Redesigning a Minibinder for a SigE Family Sigma Factor

A phenylalanine, flanked by an arginine and a tyrosine on one helix, marked the binding site on the target, a SigE family RNA polymerase sigma factor from Propionibacteriaceae. The starting design, an 88-residue minibinder, met this surface mainly through its third and fourth helices. All structures and binding effects described here were computed, not measured.

Target sequence: MSTTTDAEFTEFVDADHSYLSRAAYLMVGDRSVAEDLLQEALVRTYRNWRRVQPGMARAYCRRTMLNLTTDRWRRKRFEAPNLTDPDAHTASRSAADYAGVEDRDDIARQLALLNPRERAIVVMRFYSDLSEADVAAELGLPLGTVKSTCHRALQRLRSAAEPTTTGA

Starting binder sequence: SARERLFKKISKYLKKNGYDGVTVDEVAKAYEKLTRVSPEALMYLRIIESQIAQSDDDDDEEINIMIKNFFVNSPDGDDFMEALKDLQ

Predicted complex (target, then binder):
């Protein structure tokens, strides 16, 4: 590995860390797990740096994170345990309380209610601006499967976003 | 609120791109009209709103890029402009 490769990678991280950190959070719904996910994806991006076309490192790293969260054997490592752990939820709520009310309404927490495939499709479509066809190609899924999965995920999230007072 | 900041950023984007007569209130009305009938547009705009809520910087370049991409690179942007047109 040349020092030029190290300098290029460092420049990429400096430029794109904020974007990738935000994407990781949307993928897992937990800030600590998102940090672990991003670190693993950055290590893998560095190891494959020669394959990464100039200007494509952001997309490559984002795809690496999505694959890590949708892969059957790796996704448990990056699941948000605090969704079922009252102590972890309390810690997360404490952080949200300091940041204000917006964390409760944050779509990332609602995305955590989706299964990993649904979440990956939504993040790729709407944070990453990929078409349904591009998502299908990247995930190796039929286009109709991506369309139906996306539709189902959006309906579930729309229902979850309804005010709780509608029952009254 | 992050929702109001979203509307202001969209209004600012549209003014910079040749739509000088678009008010924040008209943006809000177009948002309501579009998101009522389009779950895709709702999701897209809510993700941008989430990024706004997490940002302390009014001129966050990543958010400005997300707004540009909504209007330039998605059919939801065309639908938003259609909703604005119907209000005017």
């Amino acid at each position: 590995m040349s020092t030029t490769t190290d300098a290029e990678f460092t420049e990429f991280v400096d430029a794109d860390h904020s974007y990738l950190s935000r994407a990781a959070y949307l993928m897992v719904g937990d800030r600590s797990v998102a940090e672990d996910l991003l670190q693993e994806a950055l290590v893998r991006t560095y190891r494959n740096w020669r394959r990464v076309q100039p200007g494509m490192a952001r997309a490559y790293c984002r795809r690496t994170m999505l694959n890590l969260t949708t892969d059957r054997w790796r996704r448990k490592r990056f699941e948000a345990p605090n969704l079922t752990d009252p102590d972890a939820h309390t810690a997360s709520r404490s952080a949200a309380d300091y940041a204000g009310v917006e964390d409760r309404d944050d779509i990332a927490r609602q995305l955590a209610l989706l299964n990993p495939r649904e979440r990956a499709i939504v993040v790729m479509r709407f944070y990453s601006d990929l078409s349904e066809a591009d998502v299908a190609a990247e995930l190796g899924l039929p286009l109709g499967t991506v369309k139906s999965t996306c539709h189902r995920a959006l309906q579930r999230l729309r229902s979850a976003a309804e005010p709780t007072t509608t029952g009254a | 609120s992050a929702r109001e900041r979203l509307f202001k950023k969209i209004s600012k984007y549209l003014k910079k791109n040749g739509y000088d007569g678009v008010t924040v209130d008209e943006v809000a009305k177009a948002y309501e009209k579009l998101t009522r009938v389009s779950p895709e547009a709702l999701m897209y705009l809510r993700i941008i709103e989430s990024q706004i809520a997490q940002s302390d910087d009014d001129d966050d370049e990543e958010i400005n890029i997300m707004i540009k991409n909504f209007f330039v690179n998605s059919p939801d942007g065309d639908d938003f402009m259609e909703a604005l047109k119907d209000l005017q």

Each step altered the running best, initially the starting design, and was compared with it. Changes always refer to binder residues.

Step 1. The changes were Q54->R and S55->P. On helix 3, Q54 had packed against target Y25 and hydrogen-bonded to D106, while S55, in the following loop, grazed target R22. The pair was disfavored by the calculation and dropped. No reliable pose emerged, though an arginine near target R22 or a rigid proline at the helix end could have been responsible.

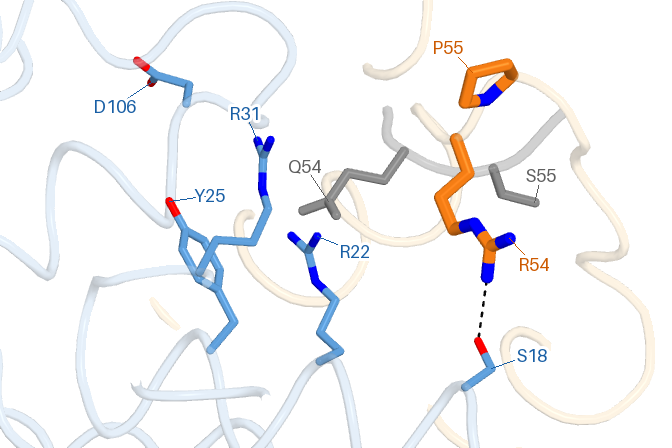
Q54->R and S55->P near target R22, Y25 and D106, with old side chains gray, new ones orange and target residues blue. Dashes in these pictures mark polar contacts in a single prediction; the discussion ignores those that don't recur across predictions.

Step 2. S50->L replaced a hydrogen-bond partner of target D106. E62->F replaced a helix 4 glutamate that touched target Y19, formed a salt bridge with R58 and lay near the like-charged D16. The pair was predicted to be neutral and was not kept. The binder adopted a different pose, with L50 on target R125, F126 and L154, and F62 on R158, A161 and E162, so the result said little about the original contacts.

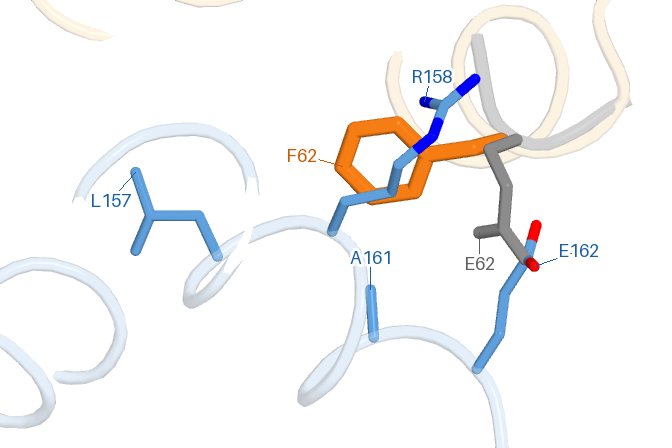
E62->F near target R158, A161 and E162, with the old binder laid onto the new pose.

Step 3. Y44->S and R46->E both altered helix 3. Y44 had rested on target F126 and hydrogen-bonded to D129; R46 had lain against target I107 and hydrogen-bonded to Q110 and the D105 backbone. The predicted effect was negative, and the starting design stayed. The variant could not be placed with confidence. Serine offers little packing surface, and glutamate would bring negative charge toward target D105 and D106.

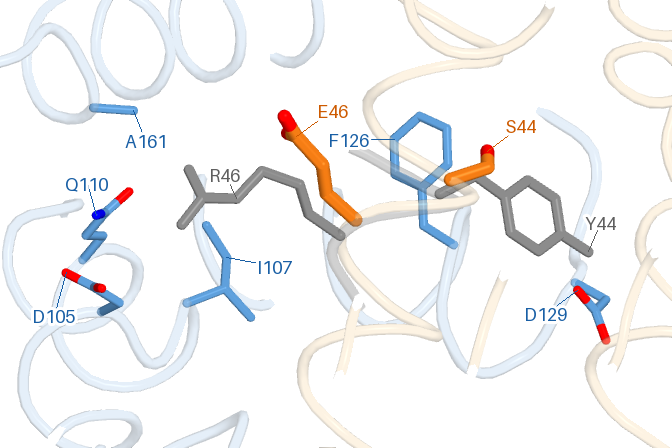
R46->E and Y44->S near target D105, I107, F126 and D129, with the variant laid onto the earlier pose.

Step 4. L42->Y was paired with M43->T. L42 had no steady contact, whereas M43 reached target I107, V122, F126, L154 and L157. The variant was far superior by the score and became the running best. Y42 lay against target R158 and A161, and T43 retained only L154. Binder E40 gained a salt bridge to target R125, P39 reached Q155, and I47 exchanged F126 for I107. The ring's added surface, or a reseating of the helix around the smaller threonine, may have outweighed the methionine's lost contacts.

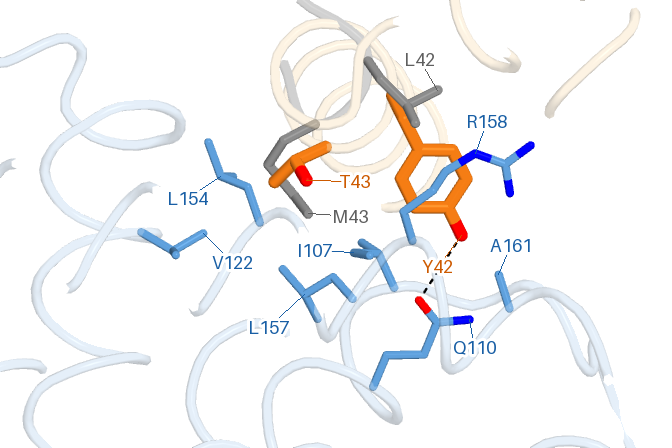
M43->T and L42->Y near target V122, L154, R158 and A161.

Step 5. Y44->K and Q54->R replaced the tyrosine on target F126 and D129 and the glutamine on target Y25. This gave a poorer predicted binder, which was set aside. K44 still touched F126 but lacked the hydrogen bond to D129, and R54 sat close to target R22 and R31. Charge repulsion was a plausible cause, consistent with step 1.

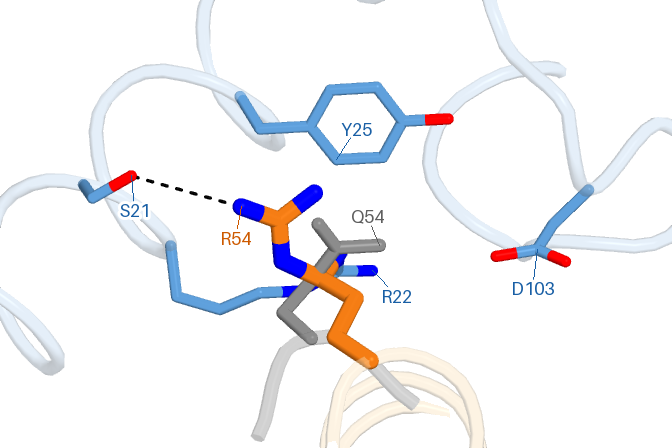
Q54->R near target R22 and Y25.

Step 6. Y42->T and Y44->N exchanged two rings for small polar groups, the first at target R158 and A161, the second at F126 and D129. The calculation strongly disfavored the pair, leaving the running best unchanged. No dependable pose was found; the shorter side chains probably could not cover those surfaces.

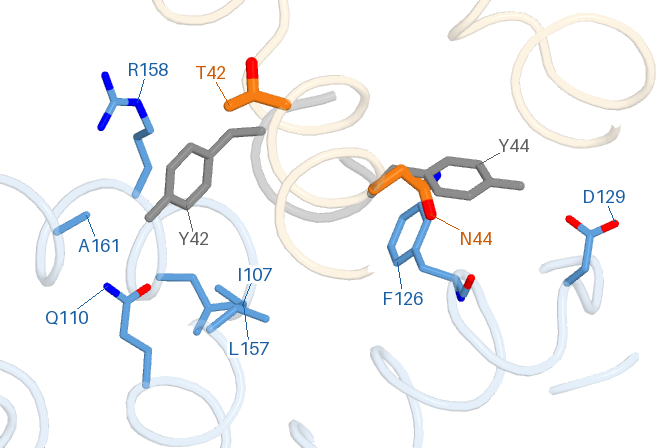
Y42->T and Y44->N near target F126, D129, R158 and A161, with the variant laid onto the earlier pose.

Step 7. R3->D changed a helix 1 residue without steady target contact, and T43->A shortened the side chain on target L154. The result was inferior by the score and was discarded. D3 made no steady contact either. A43 touched target F126 instead of L154, as I47 now also did, and binder S50 lost its hydrogen bond to D106. Alanine may have been too small to keep the helix seated, although the charge reversal could have contributed.

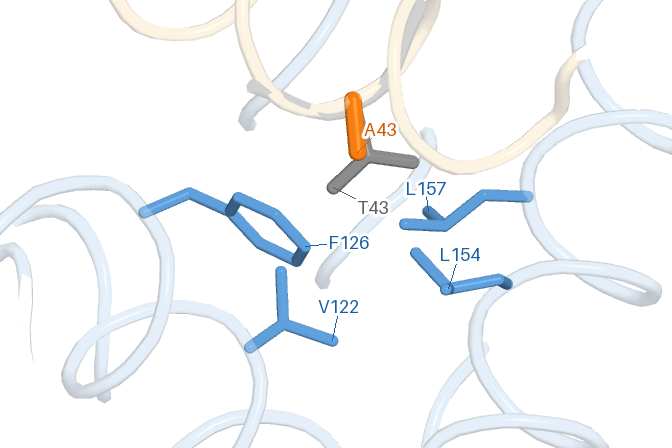
T43->A near target F126 and L154.

Step 8. P39->Q and I47->L followed. P39 had sat against target L154, Q155 and R158, and I47 against target L26, I107 and Y127. The predicted effect was strongly negative, and neither change was retained. Without a trustworthy pose the cause stayed uncertain, but both sites may depend on shape: proline is compact and rigid, and leucine branches differently from isoleucine.

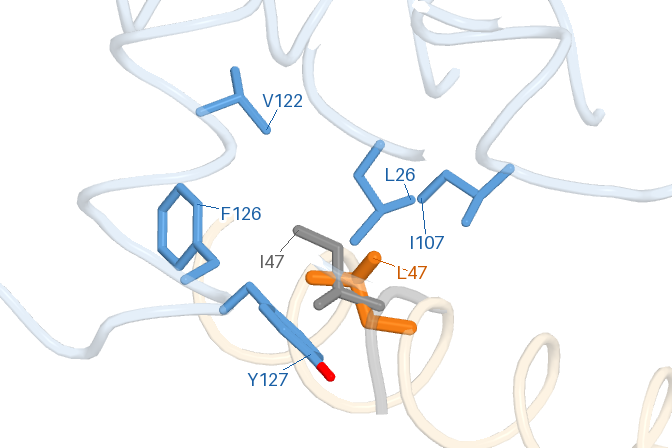
I47->L near target L26, I107 and Y127.

Step 9. Y42->L restored the original leucine opposite target R158 and A161, while Q54->E put a charge on the residue touching target Y25. Together they were predicted to be highly deleterious and were abandoned. The binding mode was unresolved. Loss of the tyrosine's broad face was a likely factor, though the glutamate's share was unknown.

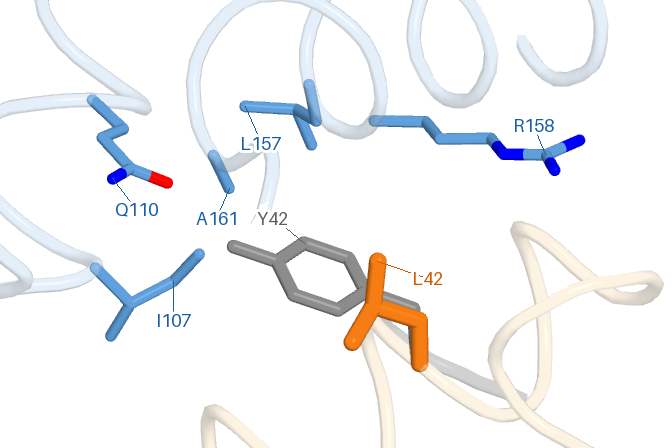
Y42->L near target R158 and A161.

Step 10. E62->I and M66->Q altered helix 4, where E62 touched target Y19 and paired with R58, and M66 leaned on target Y127. The calculation favored this variant, making it the running best. I62 packed against target S18, Y19 and R22, Q66 kept the Y127 contact, and binder P39 lost Q155. Broader nonpolar packing may have been worth more than an exposed salt bridge, but the two changes were not separated.

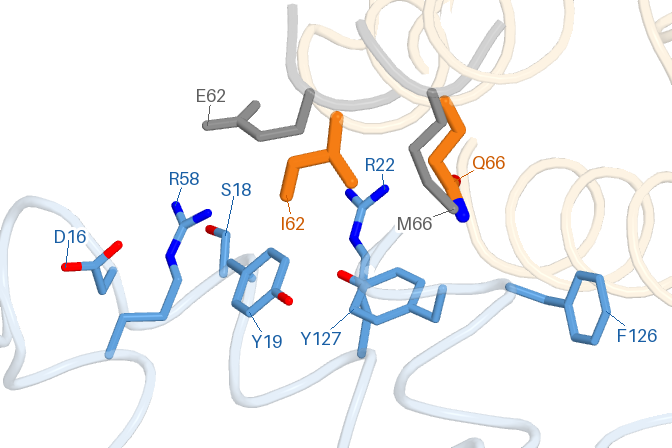
E62->I and M66->Q near target S18, Y19, R22 and Y127.

Step 11. E40->K reversed the charge of a residue lying on target F126 and L154, and Y44->M replaced the ring at F126 and D129. The variant was a much poorer predicted binder and was not carried forward. Its placement was uncertain. Lysine may have been repelled by target R125, the glutamate's partner in step 4, and methionine lacked the tyrosine's ring and hydroxyl.

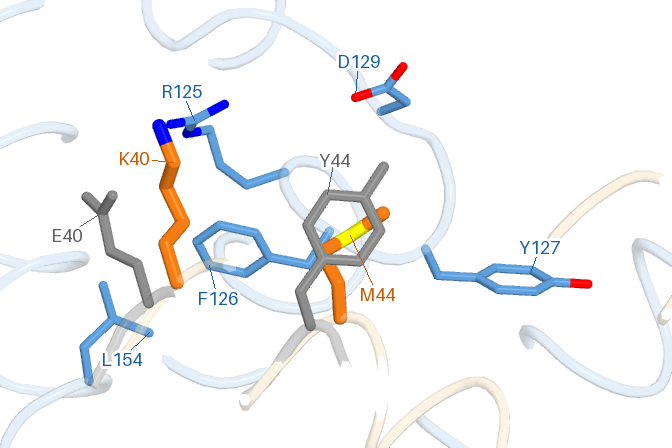
E40->K and Y44->M near target R125, F126 and D129.

Step 12. Y42->M was combined with D60->S. Y42 had covered target R158 and A161, and D60, in a loop, had formed a salt bridge with target R22. The pair was far inferior by the score, so the running best stood. No convincing pose resulted, and either the missing ring or the missing charge could explain the decline.

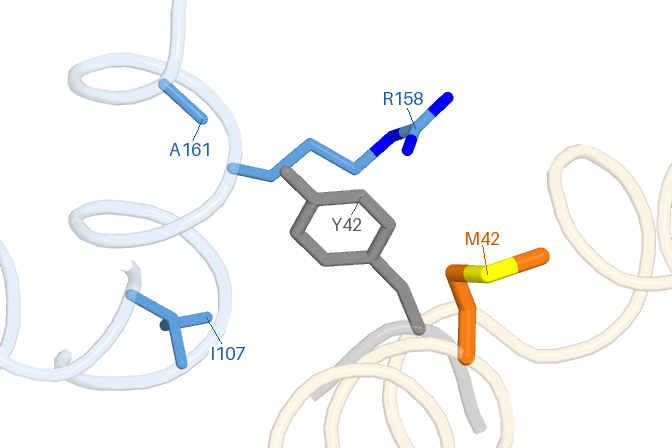
Y42->M near target R158 and A161, with the variant laid onto the earlier pose.

Step 13. Y44->H replaced the tyrosine at target F126 and D129, and Q51->V replaced the glutamine against target R22 and Y127. The pair was predicted to be highly beneficial and became the running best. H44 kept F126 without the D129 hydrogen bond, and V51 kept both of the glutamine's partners. Binder T43 gained target L157, I47 regained F126, and Q54 reached R22. Two smaller side chains, one still aromatic, perhaps let helix 3 settle closer.

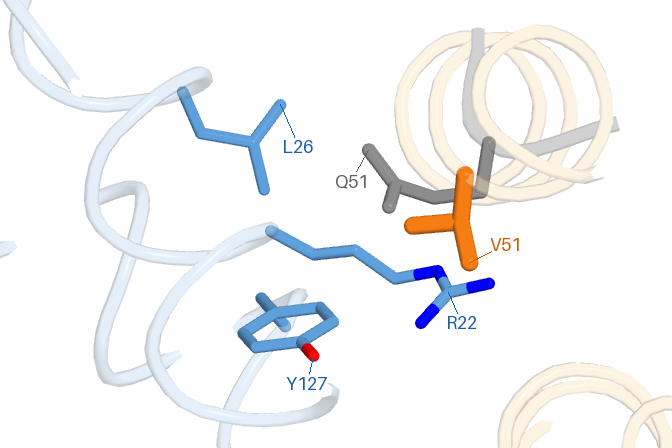
Q51->V near target R22, L26 and Y127.

Step 14. R46->W and I62->L came next. R46 had touched target I107 and hydrogen-bonded to the D105 backbone; I62 had contacted target S18, Y19 and R22. The predicted effect was negative, and both were dropped. W46 packed on target I107, Q110, L111 and L157 and hydrogen-bonded to Q110, but the D105 bond disappeared, as did that between binder S50 and D106. L62 lost S18. The added packing apparently did not repay these losses.

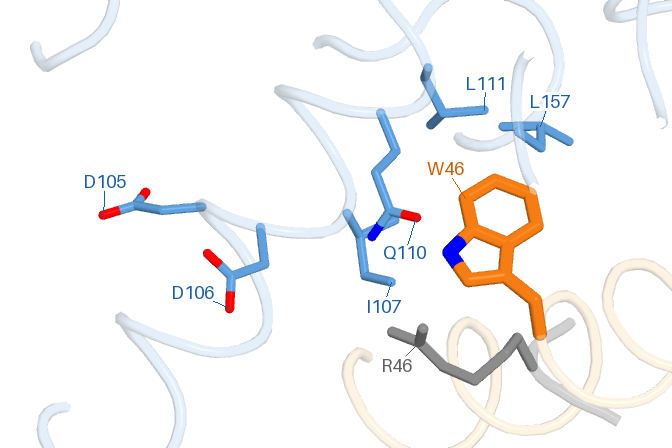
R46->W near target D105, D106, I107 and Q110.

Step 15. R46->M removed the charged group at target D105 while keeping a long chain by I107, and V51->Y enlarged the residue against target R22 and Y127. This variant was strongly disfavored by the calculation and was not adopted. The model gave no reliable pose. Methionine could not replace arginine's hydrogen bond, and tyrosine may have crowded a space that suited valine.

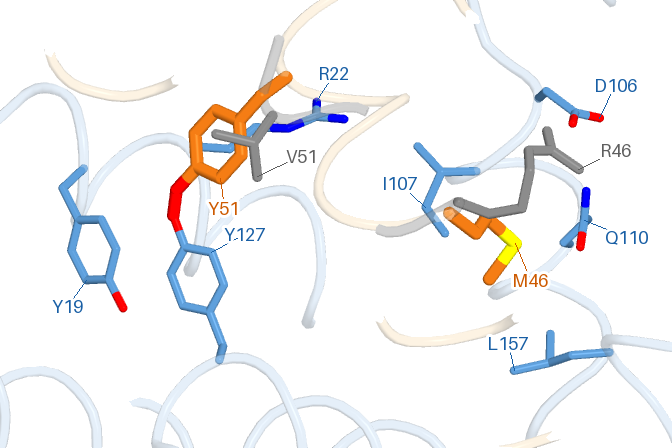
R46->M and V51->Y near target R22, I107 and Y127.

Step 16. R3->F changed a residue with no steady contact, and I47->E changed one packed against target F126 and Y127. The predicted effect was sharply negative, and the running best remained. The pose was again undetermined, but burying a carboxylate among nonpolar side chains was the likelier cause.

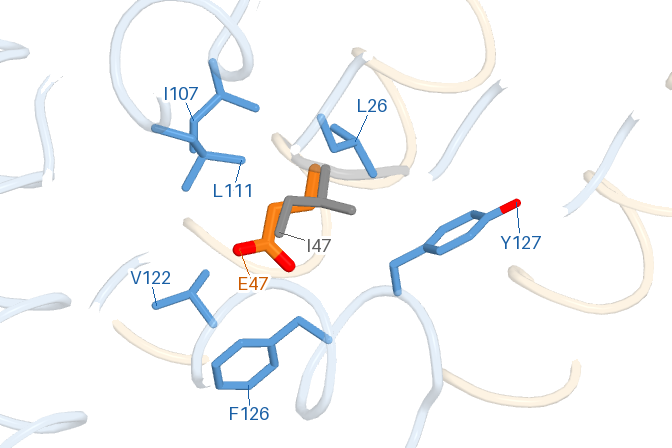
I47->E near target I107, F126 and Y127, with the variant laid onto the earlier pose.

The best design was that of step 13, carrying L42->Y, M43->T, Y44->H, Q51->V, E62->I and M66->Q. It was a far better predicted binder than the start, with a confidently modelled interface.

Final binder sequence: SARERLFKKISKYLKKNGYDGVTVDEVAKAYEKLTRVSPEAYTHLRIIESVIAQSDDDDDEIINIQIKNFFVNSPDGDDFMEALKDLQ

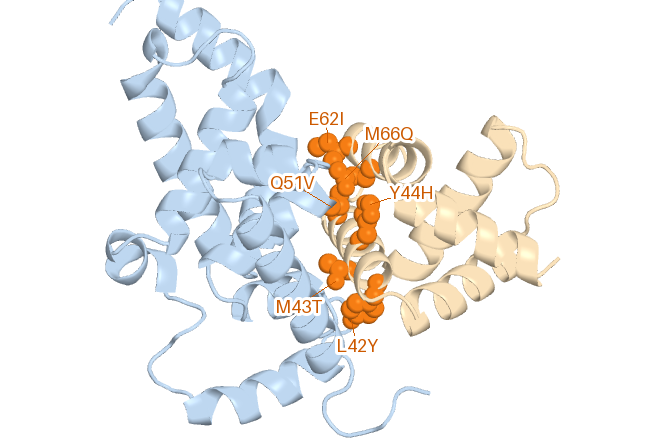
The final complex, with the target pale blue, the binder pale orange and side chains that differ from the start as orange spheres.

Because changes came in pairs, preferences at single positions remained inferences. The predictions favored a closely fitting helix 3 across target F126, Y127 and L154, with binder P39, a modest T43, a small aromatic H44, and branched nonpolar I47 and V51. They also favored a tyrosine at binder 42 against target R158 and A161, and on helix 4 an isoleucine at 62 against Y19 alongside Q66, which hydrogen-bonded to the Y127 backbone in the final model. Polar contacts framed this packing: binder E40 with target R125, R46 with the D105 backbone, S50 with D106, and D60 with R22. The calculations disfavored variants with positive charge at binder 40 or 54, negative charge at 47, a bulky ring at 51, no ring at 42 or 44, or no arginine at 46.